# Fitting a Two-Helix Minibinder to GvpU

The target is the gas vesicle accessory protein GvpU from an unclassified Mesorhizobium. Gas vesicles are protein-shelled compartments that give some microbes buoyancy. The structures and the effects described here are all computed; none has been measured.

Target sequence: MTTAGDEKESENRTDKSGDSDVPPVGPANDWFLQSLVDMVNTGGMTLKITLTVGGSLVSGELTSGKQYFEEFGKAVADGLREKAPDLATQLAELYASHGDLYISDPDDSTPKTPPNFIHLKNAHIYFGPSQPIPVNEGAWWRGRICEVQGFLMGTLTGDE

Starting design: NETVEDILSRNMGYLEALLQNFLANPDPSAEDEKELIQQIKDSHKDFKKEIKRVKKKMKKAAAQ

Computed backbone of the complex, before any changes:
């Protein structure tokens, strides 16, 4: 009760923030989705998937982080090429190299951290039964796995 | 404590800040571009070094 001058160990016996050894609670990741993402990151599978995210559905092909960052680098470079061509080249290579974090090396025994992000190729976002965004070819999409509320296998199309 | 994806996110934020600064100049010089390229290369070197350090720690922890 008394904080009498110094915060000695008198508070060590009582929980200060409600619980003495309760770890911080953060957004939970769906371990099964993380496992699917990890398998695609290491290569050897493609998967059509539809995610529930913040009141929308994101539908596309689960792809590797490596492929996403290669395409991201190309997009950045295309946007800069006229103004700063040497910078555009360097940034494309740099962003592509960020994707190396997702490449599996069978000779590397480093344990992998479960992925926190998911990448989609040819993605469309639906805010109901209406037309998706984008309407035509899908986009490259990156999101946090902890923000995915659920998922189902396959893509959303009116004619499939 | 920090995962490789956390380090990536921090590095992407730093690169974004550098790019926003550069793009705020409507008429950048060749020297401005060259300076940014060097900053990006230095940042990437530090990023790779941090990744290697974290992976080494993870291997040691797993080997116990």
């Amino acid at each position: 009760m008394t904080t009498a001058g110094d915060e000695k160990e008198s508070e060590n016996r009582t929980d200060k923030s409600g619980d003495s050894d309760v770890p911080p609670v953060g957004p939970a990741n769906d371990w099964f989705l993380q496992s699917l993402v990890d398998m695609v990151n290491t290569g050897g599978m493609t998967l059509k998937i539809t995610l529930t995210v913040g009141g929308s559905l994101v539908s596309g092909e689960l792809t590797s982080g490596k492929q996403y960052f290669e395409e991201f680098g190309k997009a950045v470079a295309d946007g800069l090429r006229e103004k700063a061509p040497d910078l555009a080249t360097q940034l494309a290579e740099l962003y592509a190299s960020h994707g190396d974090l997702y490449i599996s090396d069978p000779d590397d025994s480093t344990p992998k951290t479960p992925p926190n992000f998911i990448h989609l190729k040819n993605a469309h976002i639906y805010f109901g039964p209406s037309q998706p965004i984008p309407v035509n070819e899908g986009a490259w999409w990156r999101g946090r796995i902890c923000e995915v509320q659920g998922f189902l296998m396959g893509t959303l199309t009116g004619d499939e | 404590n920090e995962t490789v994806e956390d380090i990536l996110s921090r590095n992407m934020g730093y690169l974004e800040a550098l790019l926003q600064n550069f793009l705020a100049n409507p008429d950048p010089s060749a020297e401005d571009e060259k300076e940014l390229i060097q900053q990006i290369k230095d940042s990437h070197k530090d990023f790779k070094k941090e990744i290697k350090r974290v992976k080494k720690k993870m291997k040691k922890a797993a080997a116990q």

The binder is 64 residues long: two helices joined by a short loop. In the modelled complex, both helices lie along a greasy strip of the target that runs through Leu87, Leu91, Leu94, His98 and Leu101. At one end, the binder's Glu5 hydrogen-bonds with the target's Tyr102 and Asn116. At the other, the binder's loop sits by the target's Lys83. The end of helix 2 rests on the target loop from Ser109 to Pro111.

Each variant below is compared with the working design, meaning the best one so far. Try to guess each answer before reading it.

## 1. E5R + L23E

Is complex formation with the target favoured or disfavoured by E5R + L23E?

Prediction: Strongly disfavoured; the working design stays as it is. Glu5, on helix 1, hydrogen-bonds with the target's Tyr102 and Asn116 and lies against Phe117. Leu23, at the far end of that helix, makes only slight contact with Leu80 and Lys83. The variant has no reliable modelled placement, so its new contacts can't be read, nor can the two mutations be told apart.

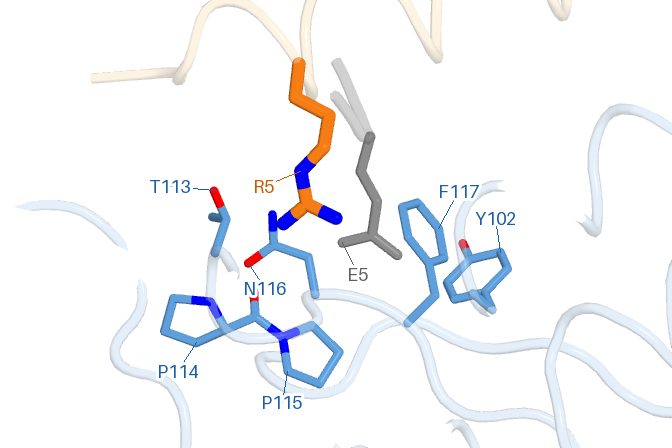
E5R, with the old side chain gray, the new one orange and target residues including Tyr102, Asn116 and Phe117 blue, laid onto the earlier pose. These views use one predicted model apiece and draw its polar contacts as dashes; the description keeps to bonds found in a majority of the models.

## 2. E5H + P28D

After E5H + P28D, does binding to the target go down?

Prediction: Yes, a long way, and neither mutation is kept. Glu5 is again the residue bonded to Tyr102 and Asn116, while Pro28, in the binder's loop, rests on the target's Lys83. Once more the model gives no trustworthy pose. Histidine lacks glutamate's negative charge, which may matter here, but the loop mutation could share the blame.

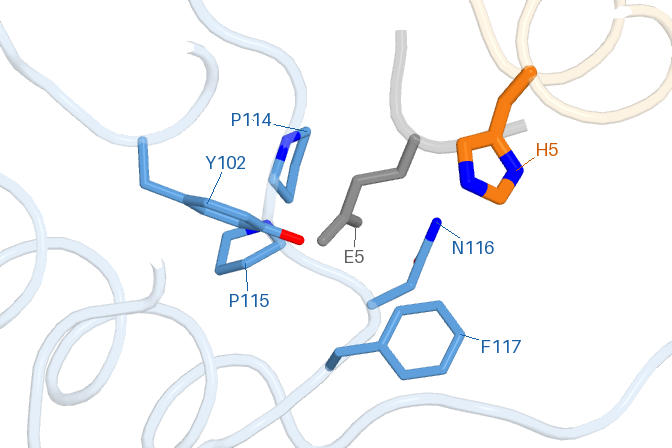
E5H laid onto the earlier design's pose, near target residues Tyr102, Asn116 and Phe117.

## 3. E5L

Suppose you are deciding whether to order the E5L variant. Does it bind better or worse than the working design?

Prediction: Much worse, so the working design keeps Glu5. This time the mutation stands alone. Leucine is close to glutamate in size, but its side chain cannot hydrogen-bond with Tyr102 or Asn116. Losing that polar link is the likely reason, though the variant's own pose is too uncertain to show it.

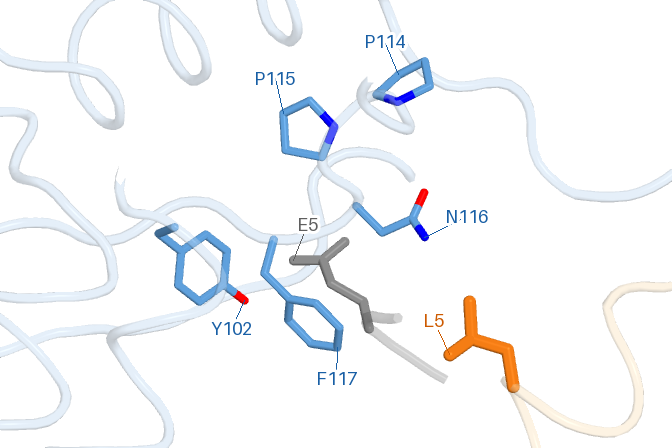
E5L laid onto the earlier design's pose, near target residues Tyr102, Asn116 and Phe117.

## 4. E5W + M58Q

Would E5W + M58Q leave the binder binding the target any differently from the working design?

Prediction: Yes, far more weakly; the working design is unchanged. Here the new contacts can be read. Trp5 lies against the target's Leu101 and Tyr102, but the hydrogen bonds to Tyr102 and Asn116 are gone. On helix 2, Met58 sat on Thr110 and Pro111, whereas Gln58 only grazes Thr110 and Thr113. Both changes loosen the fit, and their shares can't be separated.

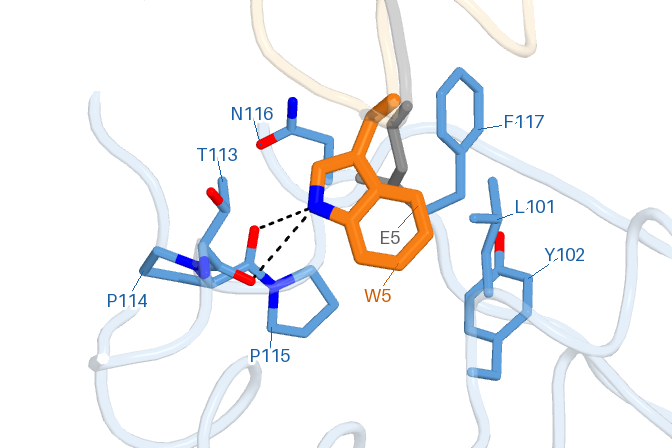
E5W beside target residues Leu101, Tyr102, Asn116 and Phe117.

## 5. M12L

Is complex formation with the target favoured or disfavoured by M12L?

Prediction: Favoured, and Leu12 joins the working design. Met12, midway along helix 1, touches the target's Phe69. Leu12 keeps that contact and adds Tyr95. Leucine's compact, branched side chain probably suits this aromatic pocket better than methionine's long, flexible one. One of Glu5's hydrogen bonds to Asn116 is lost, but the one to that residue's backbone remains.

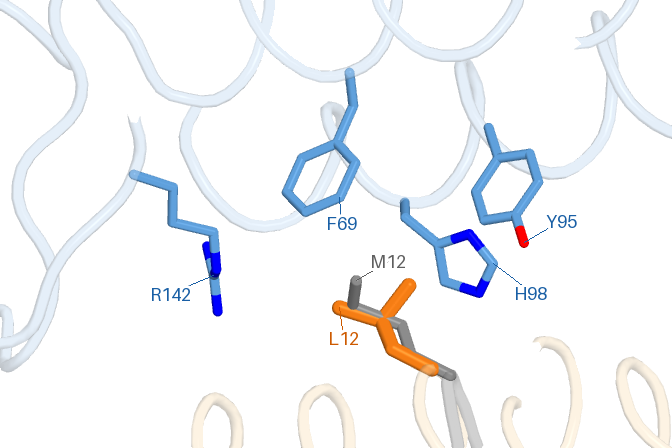
M12L beside target residues Phe69, Tyr95 and His98.

## 6. H44Q

After the H44Q mutation, is binding to the target going down?

Prediction: Yes, sharply, so His44 stays in the working design. His44, in the middle of helix 2, lies against the target's Leu94. With glutamine there, the model finds no dependable pose. The contacts therefore offer no explanation.

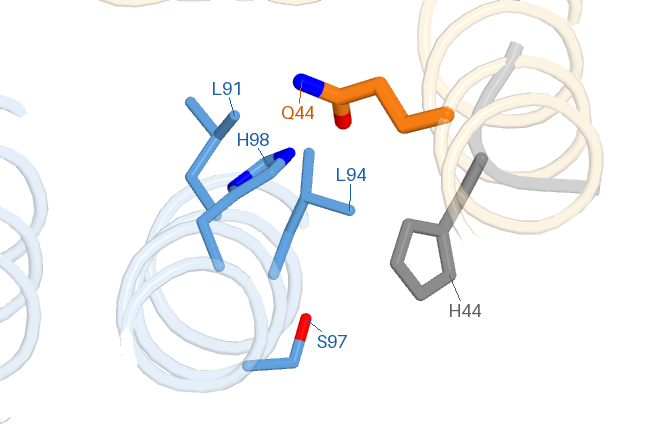
H44Q laid onto the earlier design's pose, near target residues Leu91, Leu94, Ser97 and His98.

## 7. E16A + H44Q

Does the E16A + H44Q variant bind better or worse than the working design?

Prediction: Better, and both mutations are carried forward. Gln44 now has a clear place, resting on the target's Leu94 and hydrogen-bonding with His98. Residue 16, on helix 1, has no steady target contact before or after. Since H44Q alone is predicted to do badly, the gain belongs to the pair. How E16A contributes is not visible in the contacts.

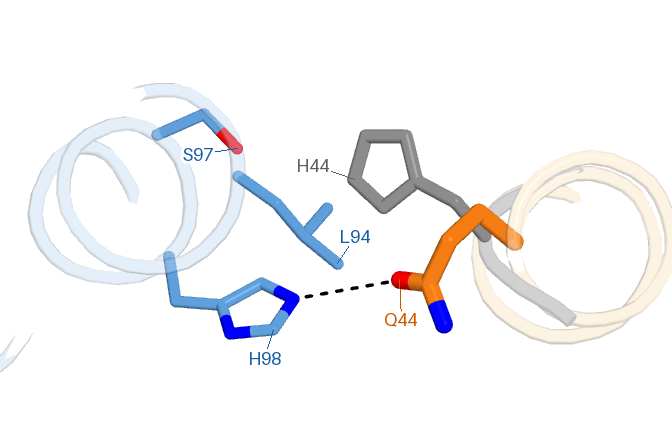
H44Q beside target residues Leu94, Ser97 and His98.

## 8. V4P + L15I

Would V4P + L15I leave the binder binding the target any differently from the working design?

Prediction: No, essentially no differently, and the working design is left as it was. Residue 4, near the start of helix 1, touches the target's Leu101 either way. Leu15 sits on Leu94 and Tyr95; Ile15 keeps only Leu94. Ile40 gains Leu91 and Leu94, while Glu33 loses its contacts with Asp86. These gains and losses may roughly cancel.

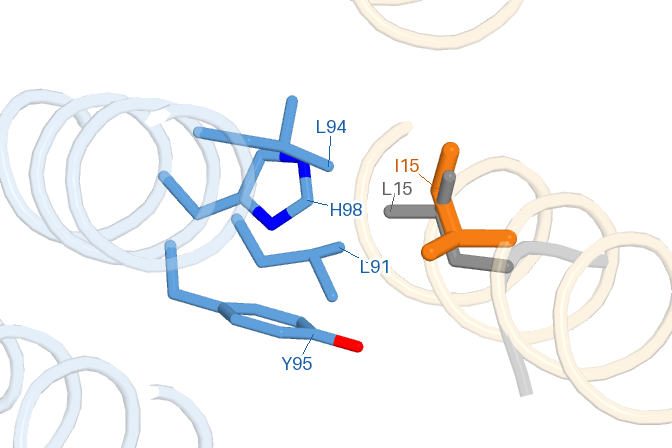
L15I beside target residues Leu91, Leu94, Tyr95 and His98.

## 9. E33L + K59R

Is complex formation with the target favoured or disfavoured by E33L + K59R?

Prediction: Disfavoured; neither mutation is adopted. Glu33, early in helix 2, hydrogen-bonds to the target backbone at Asp86 and Leu87, despite the like charge of Asp86 nearby. Leu33 still covers Ala84 and Leu87 but cannot make those bonds, a plausible cost. Arg59 keeps lysine's contacts with Ser109 and Thr110 and adds a hydrogen bond to Thr110. The pair is not separated.

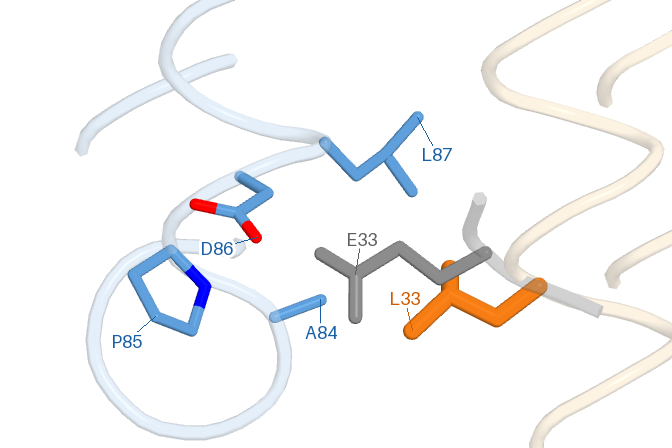
E33L beside target residues Ala84, Pro85, Asp86 and Leu87.

## 10. I51M

After the I51M mutation, does binding to the target go down?

Prediction: Yes, it drops, and Ile51 stays. This helix 2 residue rests on the target's Leu101, and Met51 does the same. Elsewhere Glu5 even gains a hydrogen bond to Asn116, and Ile40 touches Leu91. The contacts do not explain the loss.

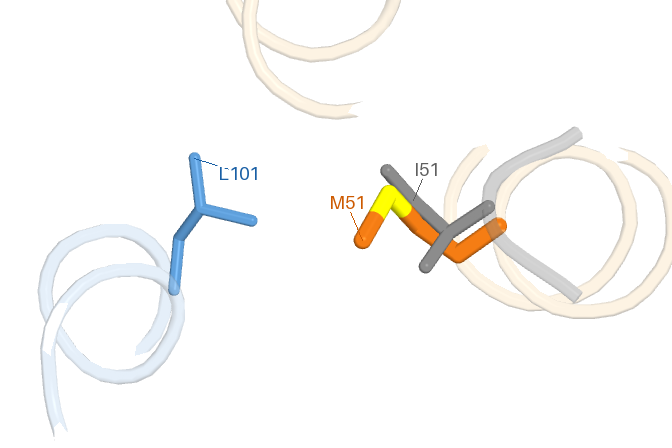
I51M beside target residue Leu101.

## 11. L12K + I37R

Does the L12K + I37R variant bind better or worse than the working design?

Prediction: Much worse, so the working design stands. Leu12 sits on the target's Phe69 and Tyr95; Lys12 has no steady contact at all. On helix 2, Ile37 covers Asp86, Leu87 and Gln90, but Arg37 touches only Leu87. The whole pose shifts, and Glu5 loses Tyr102. Putting two charged side chains in place of greasy ones is the likely trouble, though which matters more is unknown.

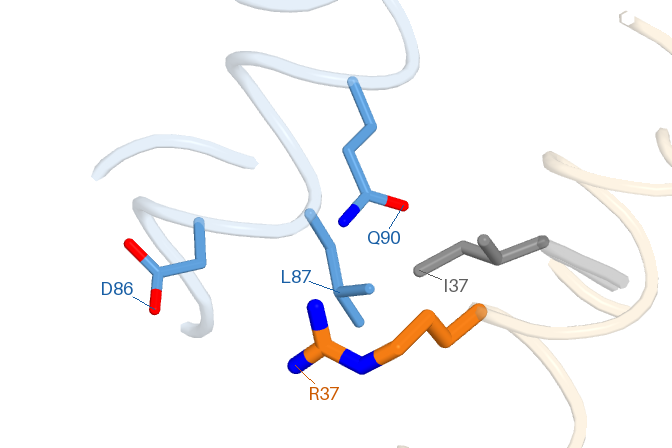
I37R beside target residues Asp86, Leu87 and Gln90.

## 12. N11L

Would N11L leave the binder binding the target any differently from the working design?

Prediction: Yes, more weakly, and Asn11 is retained. On helix 1, Asn11 hydrogen-bonds with the target's His98. Leu11 lies against the same histidine but cannot form that bond. Trading a polar partner for a greasy one probably costs more than it returns.

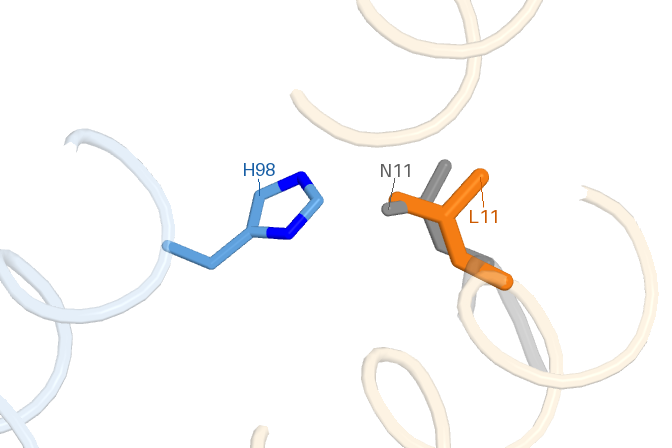
N11L beside target residue His98.

## 13. L8K + I40N

Is complex formation with the target favoured or disfavoured by L8K + I40N?

Prediction: Strongly disfavoured; both mutations are dropped. Leu8, on helix 1, nestles among the target's Phe69, His98, Leu101 and Tyr102. Lys8 keeps only Leu101. Asn40, on helix 2, rests on Leu94, where Ile40 had only light contacts. A charged side chain probably suits this greasy spot poorly, but I40N may contribute.

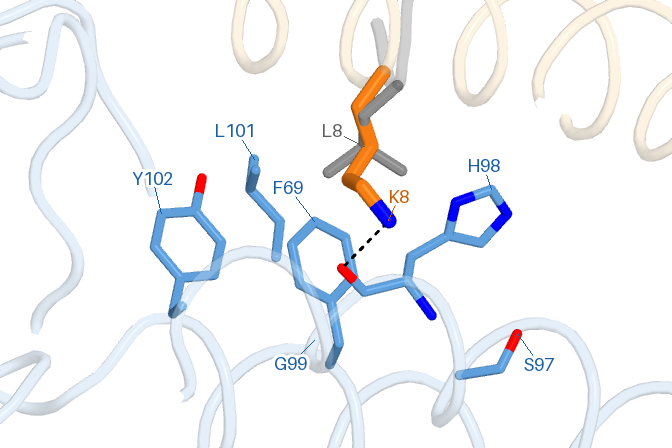
L8K beside target residues Phe69, His98, Leu101 and Tyr102.

## 14. L8R + S9D

After L8R + S9D, is binding to the target going down?

Prediction: Yes, by a wide margin, so the working design is untouched. Yet the contacts look rich. Arg8 keeps all four of leucine's neighbours and hydrogen-bonds with Tyr102 and the backbone of His98, while Asp9 forms a salt bridge with the target's Arg142. Burying arginine's charge among greasy neighbours may cost more than these bonds repay, but the contacts alone don't show it.

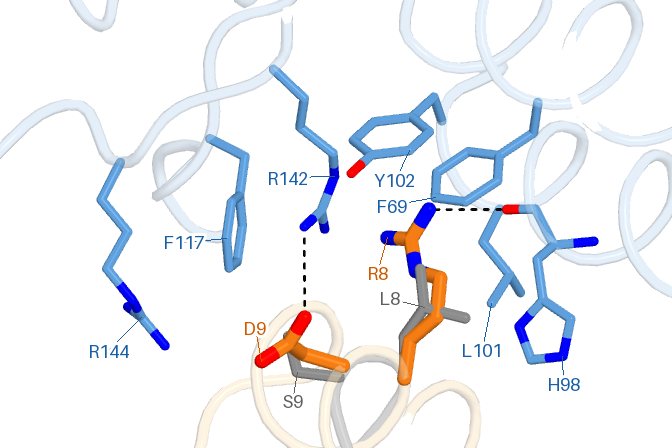
L8R + S9D beside target residues Phe69, His98, Tyr102, Arg142 and Arg144.

## 15. L8F

Does the L8F variant bind better or worse than the working design?

Prediction: Worse, and Leu8 remains. Phe8 is greasy too, but it touches only the target's His98 and Leu101, losing Phe69 and Tyr102. Gln44 also loses its hydrogen bond to His98. The larger ring probably fits less well in a space that leucine fills.

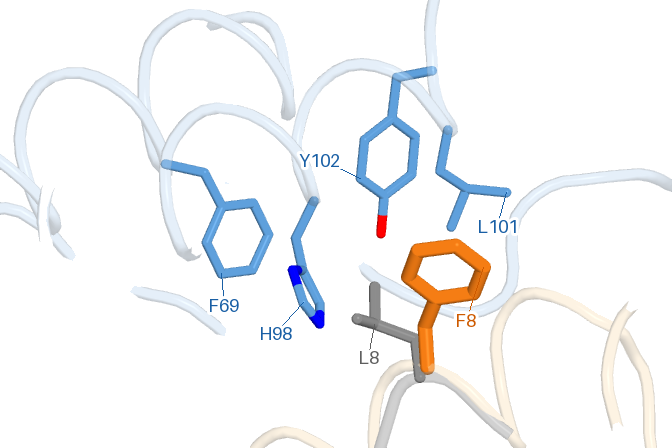
L8F beside target residues Phe69, His98, Leu101 and Tyr102.

## 16. L12M + K59A

Would L12M + K59A leave the binder binding the target any differently from the working design?

Prediction: Yes, far more weakly; the working design keeps Leu12 and Lys59. Met12 returns to the starting residue and again touches Phe69 but not Tyr95. Ala59, near the end of helix 2, is too short to keep lysine's contacts with the target's Ser109 and Thr110. Both losses may count, and the pair doesn't divide them.

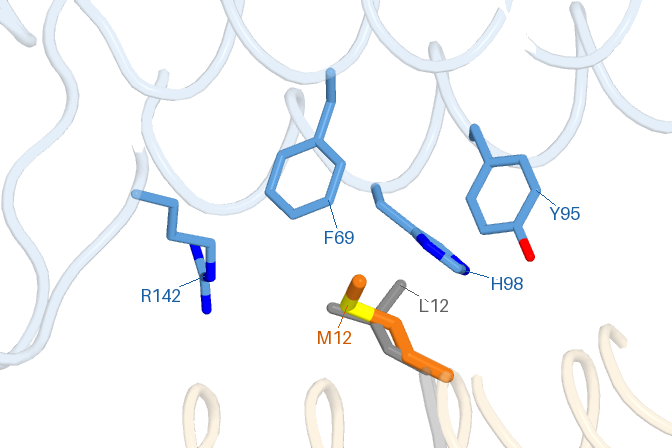
L12M beside target residues Phe69, Tyr95 and His98.

## 17. I37E

Is complex formation with the target favoured or disfavoured by I37E?

Prediction: Disfavoured, so Ile37 stays. Glu37 keeps the target's Leu87 and gains a hydrogen bond to Gln90, but no longer rests on Asp86. Replacing a greasy side chain with a charged one beside Leu87 is the probable cost.

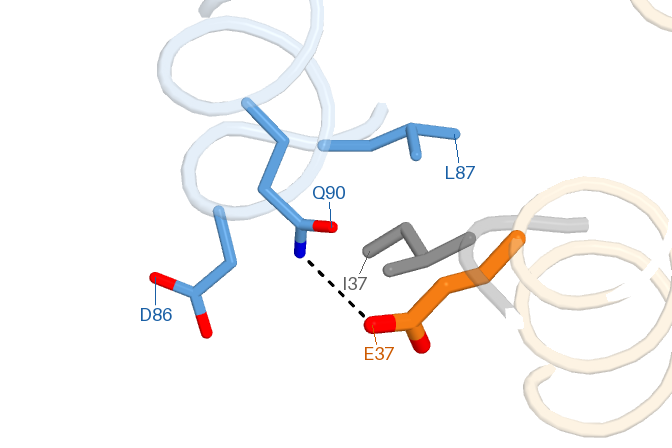
I37E beside target residues Asp86, Leu87 and Gln90.

## 18. L8T + Q44M

After L8T + Q44M, does binding to the target go down?

Prediction: Yes, greatly, and the working design holds. Thr8 reaches the target's His98 and Leu101 but not Phe69 or Tyr102, probably because it is smaller and more polar than leucine. Met44 touches Leu94 and His98 but gives up glutamine's hydrogen bond to His98. Either change could matter.

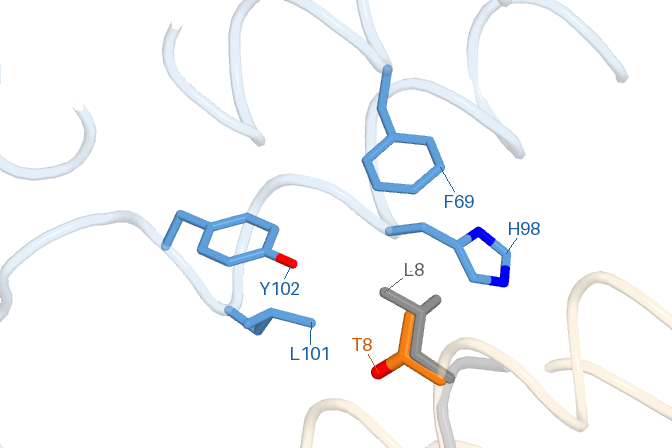
L8T beside target residues Phe69, His98, Leu101 and Tyr102.

## The best design

The best design overall is the variant from trial 7, which carries M12L, E16A and H44Q. It is predicted to bind far better than the starting design.

Final design: NETVEDILSRNLGYLAALLQNFLANPDPSAEDEKELIQQIKDSQKDFKKEIKRVKKKMKKAAAQ

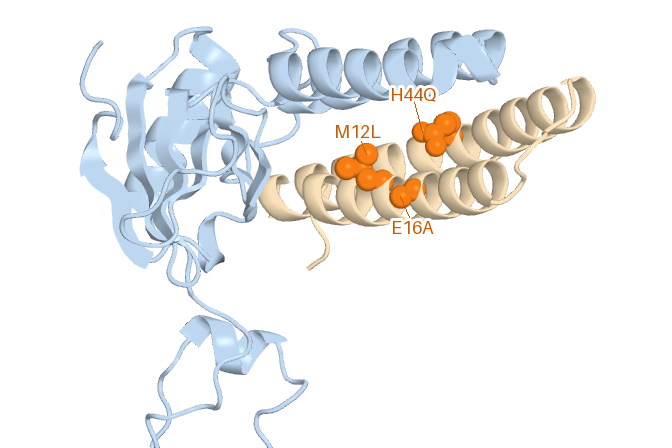
The whole final complex, with the target pale blue, the binder pale orange and the side chains that differ from the start shown as orange spheres.

## What this target wants from a binder

The predictions favor a greasy helix 1 face with polar groups at set points. Position 8 wants leucine: phenylalanine alone is predicted to be worse, and lysine, arginine and threonine each fail in pairs. Position 12 also favors leucine, which reaches both Phe69 and Tyr95 of the target.

Position 5 wants glutamate, to bond with Tyr102 and Asn116. Leucine alone is strongly disfavoured there, and three other replacements fail in pairs. Position 11 favors asparagine, facing His98.

On helix 2, isoleucine is preferred at 37 and 51, though the contacts don't say why at 51. Glutamine at 44 is favored only together with alanine at 16. Glutamate at 33 and lysine at 59 look worth keeping, but they were changed only in pairs.

Avoid placing charge against the target's greasy strip, and avoid trading Glu5 or Asn11 for grease. Be wary, too, of judging by contacts alone: L8R + S9D gains hydrogen bonds and a salt bridge, yet is predicted to bind far more weakly.